Designing a minibinder against a Coprobacillaceae STAS-like protein

The target is a STAS-like domain-containing protein from Coprobacillaceae.

Target sequence: MEIEIVQYAQGDTAVSYDEGKKCYAEIKKCLNKNERIILNFKDVNYVITAFLNPIIGDLIMENDENIMNRIEIENANNDILNKIKIVKDGALLKRNDLDEE

Starting binder sequence: SLTRLERFSAALGIDLIGGEVSPEILARLAAIEYAYQRGDDLRRIIARLRRVERDFSDELTPRARRAIRAAIAFAEEEIAAQ

Structure prediction before any mutation:
Amino acid sequence: MEIEIVQYAQGDTAVSYDEGKKCYAEIKKCLNKNERIILNFKDVNYVITAFLNPIIGDLIMENDENIMNRIEIENANNDILNKIKIVKDGALLKRNDLDEE
Amino acid sequence: SLTRLERFSAALGIDLIGGEVSPEILARLAAIEYAYQRGDDLRRIIARLRRVERDFSDELTPRARRAIRAAIAFAEEEIAAQ
């Protein structure tokens, strides 16, 4: 199943937390059907971490770390790939329940 | 207009400081941003931000330090409004 991230963007920027939540709801439907998922960033030039958190963050928190093996990222520029890594690293810290006082 | 969640993220500014600080600092700030979006206790959010500022004091750029302090101030204002 291919999900076009641009459908959750305003123009070429994905900057909405609420749209990120809608995107994750669609991803969950595909996961429940045991399908592989392509996240396609074609025509998306910029994202913010608040958009990615309900997608990548919730995916990692609600599933096995190996869940990313079922997710393929396509057409993401280097800035987007870096932000995906930042969000992934943060979610893994949160998942491991590291209490930082 | 922006939601409160989006305003916190904008104050912290991870998208703007990503090249200025180490991956370890970014991961900790990202974890805090995510915890805020999940509705974690605001006092715990503030404590975690202050801990990053304390533990990484020598490695923070002026912009990253201002971002952390802006996020703390935003969360403190939210508590006061309750």
């Amino acid at each position: 199943m291919e999900i076009e991230i641009v459908q959750y963007a305003q123009g070429d920027t994905a900057v909405s937390y609420d749209e990120g939540k809608k995107c994750y709801a669609e991803i969950k439907k595909c996961l429940n059907k045991n399908e592989r998922i392509i996240l396609n960033f074609k025509d998306v030039n910029y994202v913010i971490t608040a958009f990615l958190n309900p997608i990548i963050g919730d995916l990692i928190m609600e599933n096995d770390e190996n869940i990313m093996n079922r997710i393929e990222i396509e057409n993401a520029n280097n800035d987007i790939l870096n932000k995906i890594k930042i969000v992934k690293d943060g979610a893994l810290l949160k998942r491991n329940d590291l209490d930082e006082e | 207009s922006l939601t409160r969640l989006e305003r916190f993220s904008a104050a912290l500014g991870i998208d703007l400081i990503g090249g200025e600080v180490s991956p370890e600092i970014l991961a900790r700030l990202a974890a805090i941003e995510y915890a805020y979006q999940r509705g974690d206790d605001l006092r715990r959010i503030i404590a975690r931000l202050r801990r990053v500022e304390r533990d990484f004091s020598d490695e923070l750029t002026p912009r990253a330090r201002r971002a952390i302090r802006a996020a703390i101030a935003f969360a403190e204002e939210e508590i006061a409004a309750q």

All structures and outcomes here are computed predictions, judged at the binding interface, and none is measured.

1. Q: Assume A30L is introduced into the binder's third helix. Is binding predicted to drop relative to the parent (the best design so far, here the starting one)? A: Yes, it is predicted to drop sharply. A30 rests against target I86, whereas with leucine the model cannot place the binder with confidence. The likely reason is that this spot fits a methyl group and little more. The parent keeps A30.

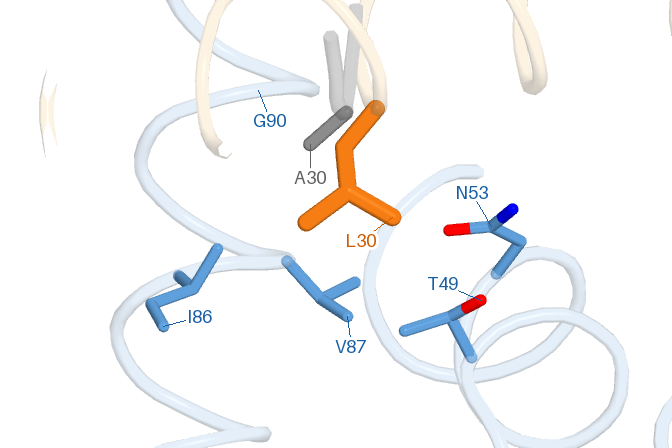
A30L is shown near target T49, N53 and I86, with the old side chain in gray, the new one in orange and target residues in blue. These views use one predicted model apiece and draw its polar contacts as dashes; the text counts only contacts that most of the models share.

2. Q: Would you expect R51L, in helix 4, to help the binder engage the target? A: No, predicted engagement seems unaffected. R51 lies against E101, the target's last residue, while leucine finds no lasting partner. A contact with a chain end, which is often mobile, may be worth little. R51 stays.

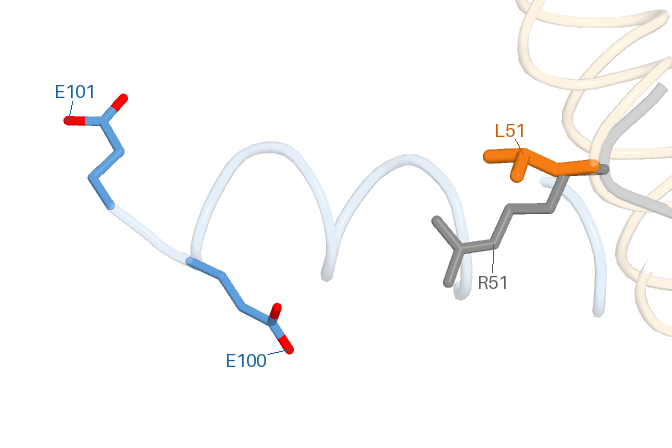
R51L is shown with target E100 and E101.

3. Q: Is predicted binding impaired by R48Y, also in helix 4? A: No, it is preserved. R48 sits near target K94, pairing two positive charges. Tyrosine removes that pairing and leans on target L98 instead. Both changes sound favorable, yet neither appears to count for much beside the target's tail. The edit is not kept.

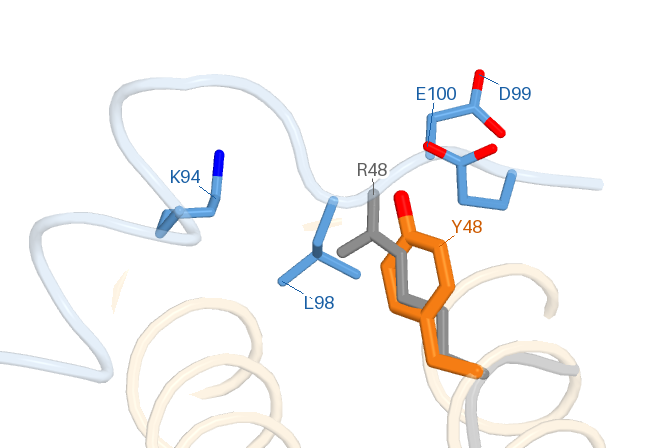
R48Y is shown with target K94, L98, D99 and E100.

4. Q: In the model, does Q37S in helix 3 help or hurt the interaction? A: Neither, really. Q37 touches target Y17 and N53 and hydrogen bonds to the latter, while the shorter serine only grazes them. Binder L5 meanwhile picks up target A50. Either that compensates or the glutamine's contacts add little, and the parent is unchanged.

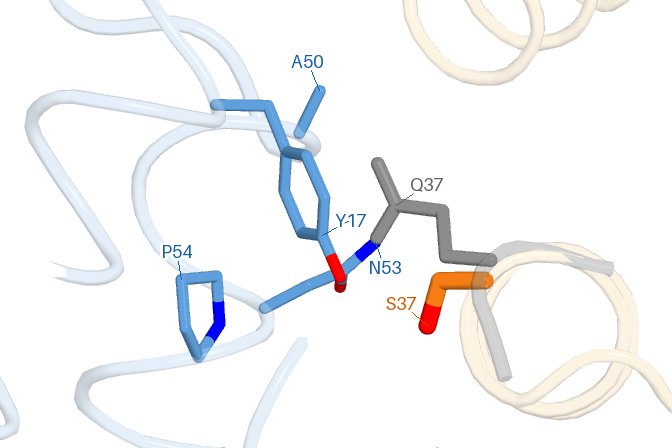
Q37S is shown with target Y17, A50, N53 and P54.

5. Q: What is the expected binding outcome of R48Q relative to the parent? A: Likely comparable. Neutral glutamine ends the like-charge encounter with target K94 but makes no stable contact of its own, and binder R44 gains a salt bridge to target D97. As with tyrosine, removing the apparent repulsion brings no net gain, so R48 remains.

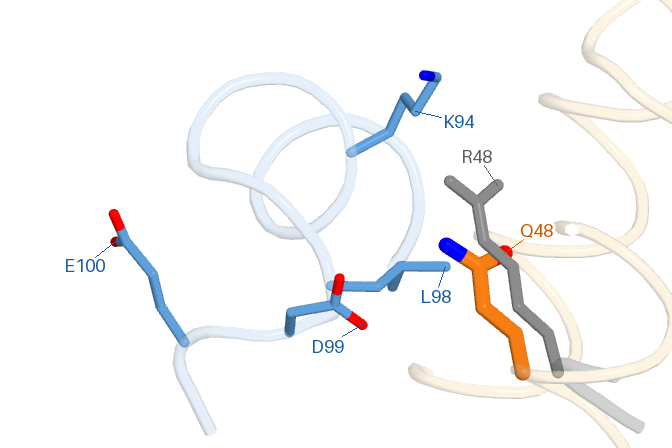
R48Q is shown with target K94, L98, D99 and E100.

6. Q: Suppose Y34F/D55R is introduced, in helices 3 and 4 respectively. Is binding predicted to drop? A: No, it is predicted to rise. Y34 lies against target N53, G57, M61 and K94 and hydrogen bonds to D58. Phenylalanine gives up that bond but keeps the packing and extends it to D58 and A91, perhaps seating better without the hydroxyl. Position 55 has no steady contact before or after, though swapping negative for positive charge could suit the target's acidic tail. Binder R38 also gains contact with target M61, and binder R48 a salt bridge to target E100. The edits cannot be credited separately, and both enter the new parent.

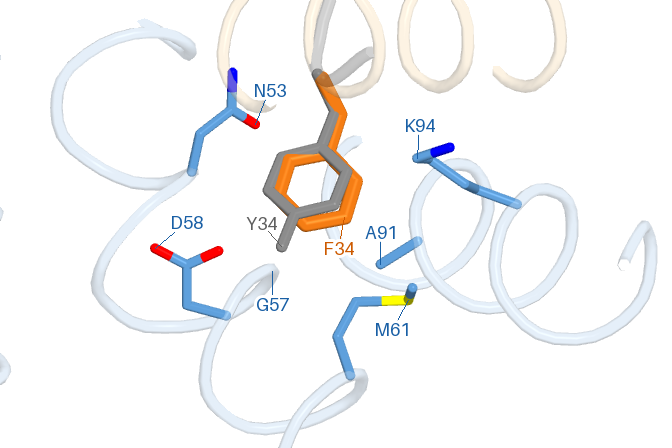
Y34F is shown with target N53, G57, D58, M61, A91 and K94.

7. Q: Should Q37T be expected to help this binder engage the target? A: No, predicted engagement stays much the same. Like serine, threonine hardly reaches target Y17 and N53, and the glutamine's hydrogen bond to N53 goes. Binder D15 also loses its hydrogen bond to the backbone of target T49. Position 37 seems to tolerate small polar residues without profiting from them. Q37 is retained.

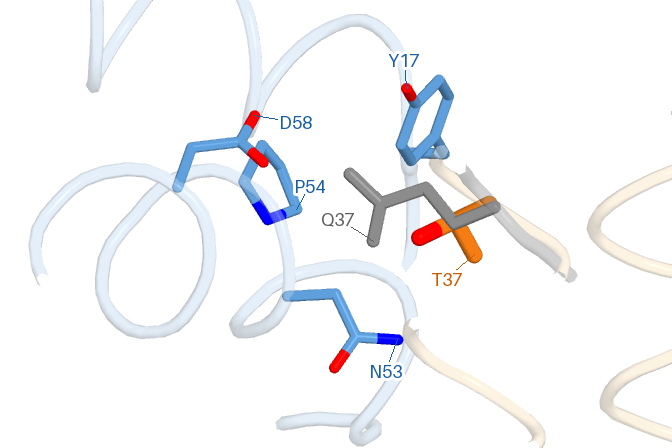
Q37T is shown with target Y17, N53, P54 and D58.

8. Q: Does L5F, in helix 1, impair modelled binding? A: Not at all; it is enhanced. Leucine touches only target Y17, while phenylalanine reaches both Y17 and A50. A broad aromatic ring plausibly covers this nonpolar patch more fully. Elsewhere, binder R38 gains a salt bridge to target E62, and binder Q37 stops packing against target N53. F5 is carried forward.

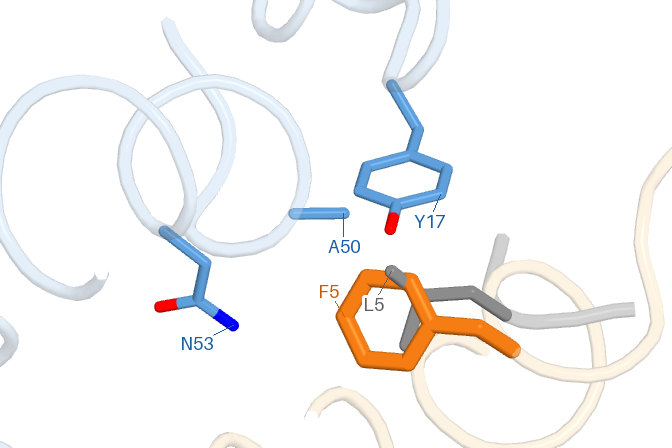
L5F is shown with target Y17, A50 and N53.

9. Q: Would R48Q help or hurt the predicted interaction in this updated parent? A: Neither. R48 now lies against target D99 and forms a salt bridge with it, and glutamine gives this up with nothing in its place. An exposed ion pair competes with water, which may explain why losing it costs so little. The parent keeps R48.

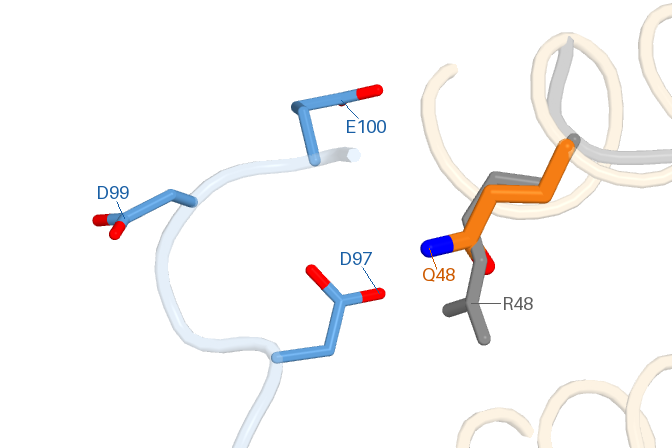
R48Q is shown with target D97, D99 and E100.

10. Q: How is G18E, in helix 2, expected to bind relative to the parent? A: Likely better. Glycine has no side chain and no steady target contact. Glutamate lies along target K83 and I86 and forms a salt bridge with K83. Its methylene groups can cover nonpolar surface while its carboxylate meets the lysine, a combination that probably explains the gain. Replacing glycine may also steady the helix. E18 joins the parent.

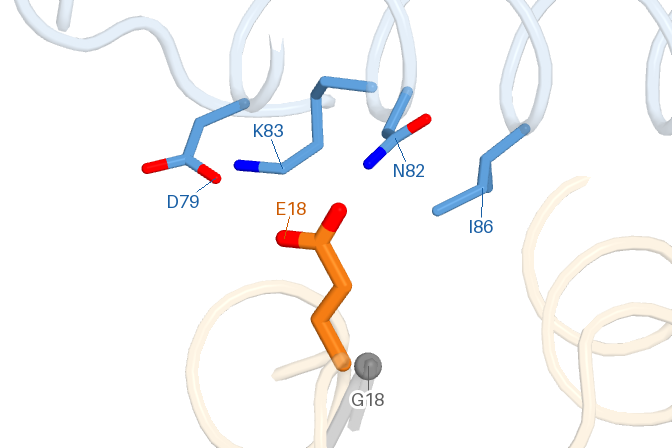
G18E is shown with target D79, N82, K83 and I86.

11. Q: Assume F34M is made in helix 3. Is binding predicted to fall? A: No, it is predicted to stay level. Methionine keeps the ring's contacts with target N53, G57 and M61 but not those with D58, A91 and K94. Binder F5 gains target N53 and binder Q37 hydrogen bonds to target Y17, while binder A31 loses target L93. A flexible hydrophobic side chain appears to be an adequate substitute, but F34 stays.

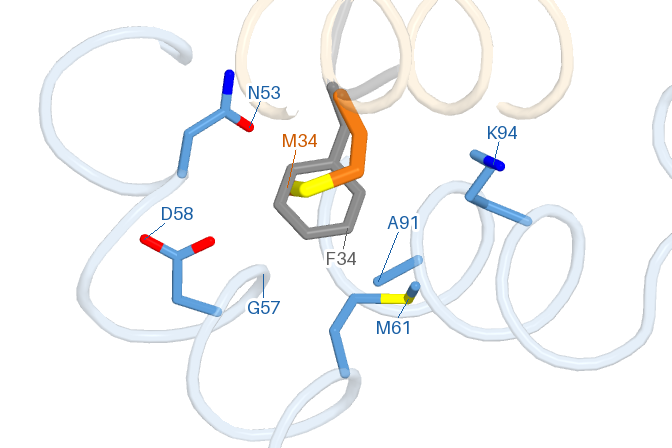
F34M is shown with target N53, G57, D58, M61, A91 and K94.

12. Q: Would you expect Q37F/D40A to help the binder engage the target? A: No, it should hinder engagement severely. Q37 touches target Y17 and hydrogen bonds to D58, whereas phenylalanine lies against A50 and N53. Alanine, in the loop after helix 3, removes the salt bridge from D40 to target K94. Contacts shift more widely: binder F5 loses target A50, binder I14 moves from target T49 to I86, and binder D15 leaves target I48, although binder E6 and S9 gain hydrogen bonds. The new ring may compete with F5, but the lost salt bridge could also be responsible. Neither edit is kept.

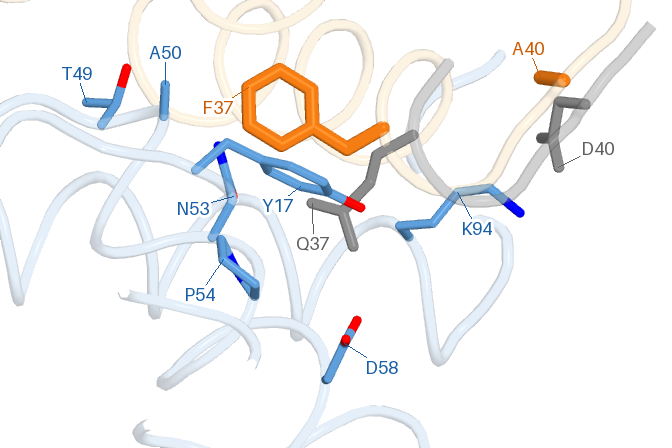
Q37F/D40A is shown with target Y17, A50, N53, D58 and K94.

13. Q: Is predicted binding impaired by F5I in helix 1? A: Yes, it is impaired. Isoleucine keeps target Y17 but loses A50. The salt bridge from binder E18 to target K83 also disappears, as does the contact of binder I14 with target T49, and binder Q37 switches its hydrogen bond from target D58 to N53. Since phenylalanine outperforms both leucine and isoleucine, the ring's reach seems to matter beyond hydrophobicity alone. F5 remains.

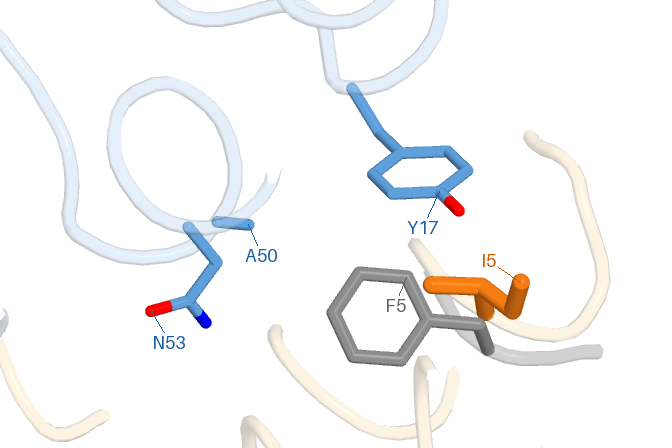
F5I is shown with target Y17, A50 and N53.

14. Q: Is A27Y, in helix 3, predicted to help or hurt the interaction? A: Hurt. Alanine touches target D89, and tyrosine adds I86 and L93. However, binder E18 loses target I86 and binder R44 loses its salt bridge to target E100. The bulky ring may disturb the fit of its neighbors, so a side chain that touches more need not make a better design. The parent keeps A27.

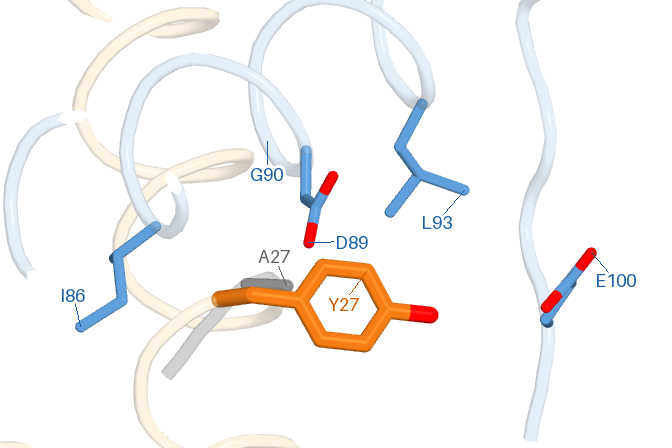
A27Y is shown with target I86, D89, G90, L93 and E100.

15. Q: What binding outcome is expected for D40I, in the loop between helices 3 and 4? A: Likely impaired relative to the parent. Isoleucine still touches target K94 but cannot form the aspartate's salt bridge. Binder R48 is no longer close to that lysine, yet this relief does not offset the loss. The result suggests that charge pairing matters here, and that D40A may have contributed to the drop in trial 12. D40 stays.

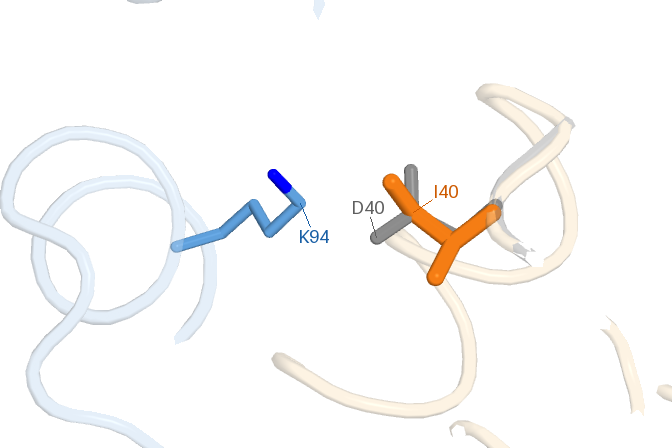
D40I is shown with target K94.

16. Q: Suppose R51Q is introduced in helix 4. Is binding predicted to drop? A: No, it is predicted to hold steady. R51 now lies against target E100 and hydrogen bonds to its backbone, while glutamine makes no lasting contact. Binder R48 also stops packing against target E100 and is no longer near K94. As with leucine, this tail contact appears dispensable. The parent is unchanged.

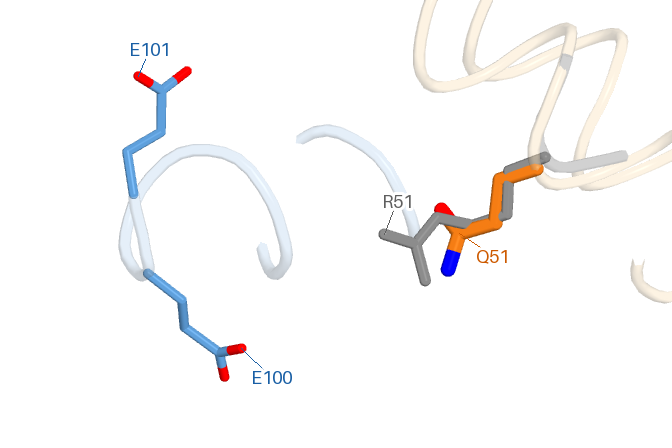
R51Q is shown with target E100 and E101.

17. Q: Would you expect A67G, in helix 5, to help engagement? A: No, modelled engagement seems unaffected. Neither residue makes a steady contact with the target. Glycine generally weakens helices, but any such cost does not show at this interface. A67 is retained.

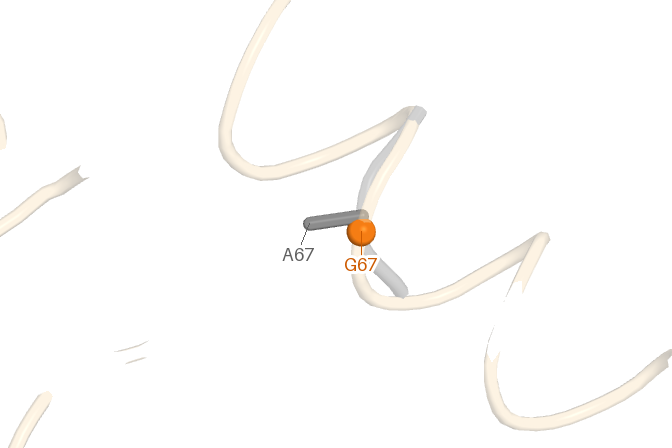
A67G is shown with no target residue close enough to be drawn.

18. Q: Is modelled binding impaired by L26D/R48A, in helices 3 and 4 respectively? A: Yes, severely. Position 26 still touches target I86, but now sets a charged carboxylate against that hydrophobic side chain. Alanine at 48 gives up salt bridges to target D99 and E100. Binder R44 also loses target E100 and binder I14 loses target T49, while binder R51 gains target E101. Earlier parents tolerate replacing R48, which makes L26D the likelier cause, though neither edit is tested alone. Both are discarded.

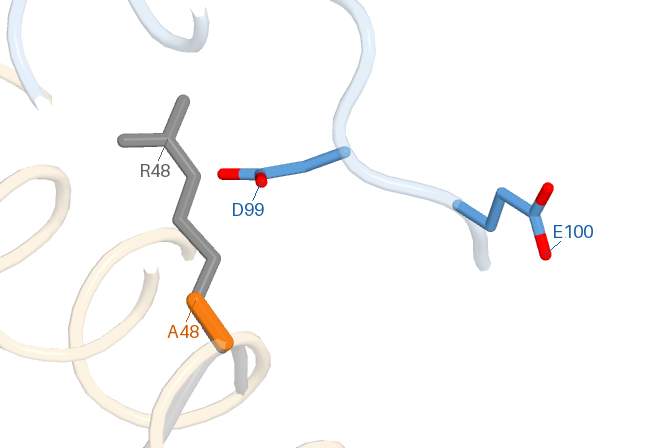
R48A is shown with target D99 and E100.

The best design overall is the parent from trial 10, carrying L5F/G18E/Y34F/D55R. Its interface is modelled with confidence, and it is predicted to bind far better than the starting design.

Final binder sequence: SLTRFERFSAALGIDLIEGEVSPEILARLAAIEFAYQRGDDLRRIIARLRRVERRFSDELTPRARRAIRAAIAFAEEEIAAQ

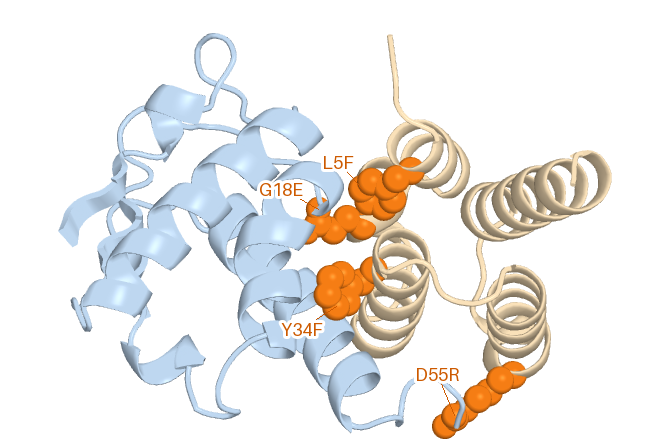
The whole final complex is shown with the target in pale blue, the binder in pale orange and the side chains that differ from the start as orange spheres.

The predictions favor a binder whose third helix fits closely against the target. That means small residues at binder positions 27 and 30, facing target D89 and I86, and probably a hydrophobic one at 26, also against I86. Position 34 suits a large nonpolar side chain over target N53, G57 and M61, with methionine doing about as well as phenylalanine. In helix 1, position 5 favors an aromatic ring spanning target Y17 and A50.

Around this packing, the predictions favor acidic residues that meet the target's lysines: binder E18 with K83, and binder D40 with K94. Binder D15, which also pairs with K83, and binder E33, which hydrogen bonds to target T49 and N53, belong to the modelled interface but are never varied. Position 37 accepts glutamine or a small polar residue. The helix 4 arginines complement the target's acidic tail, and R55 reaches the backbone of target E101 in the final model, but replacing R48 or R51 alone changes little.

The predictions argue against bulk at binder positions 27 and 30, a smaller aliphatic residue at 5 and loss of the acid at 40. A charge at 26 and an aromatic ring at 37 also look risky, though each is seen only alongside another edit.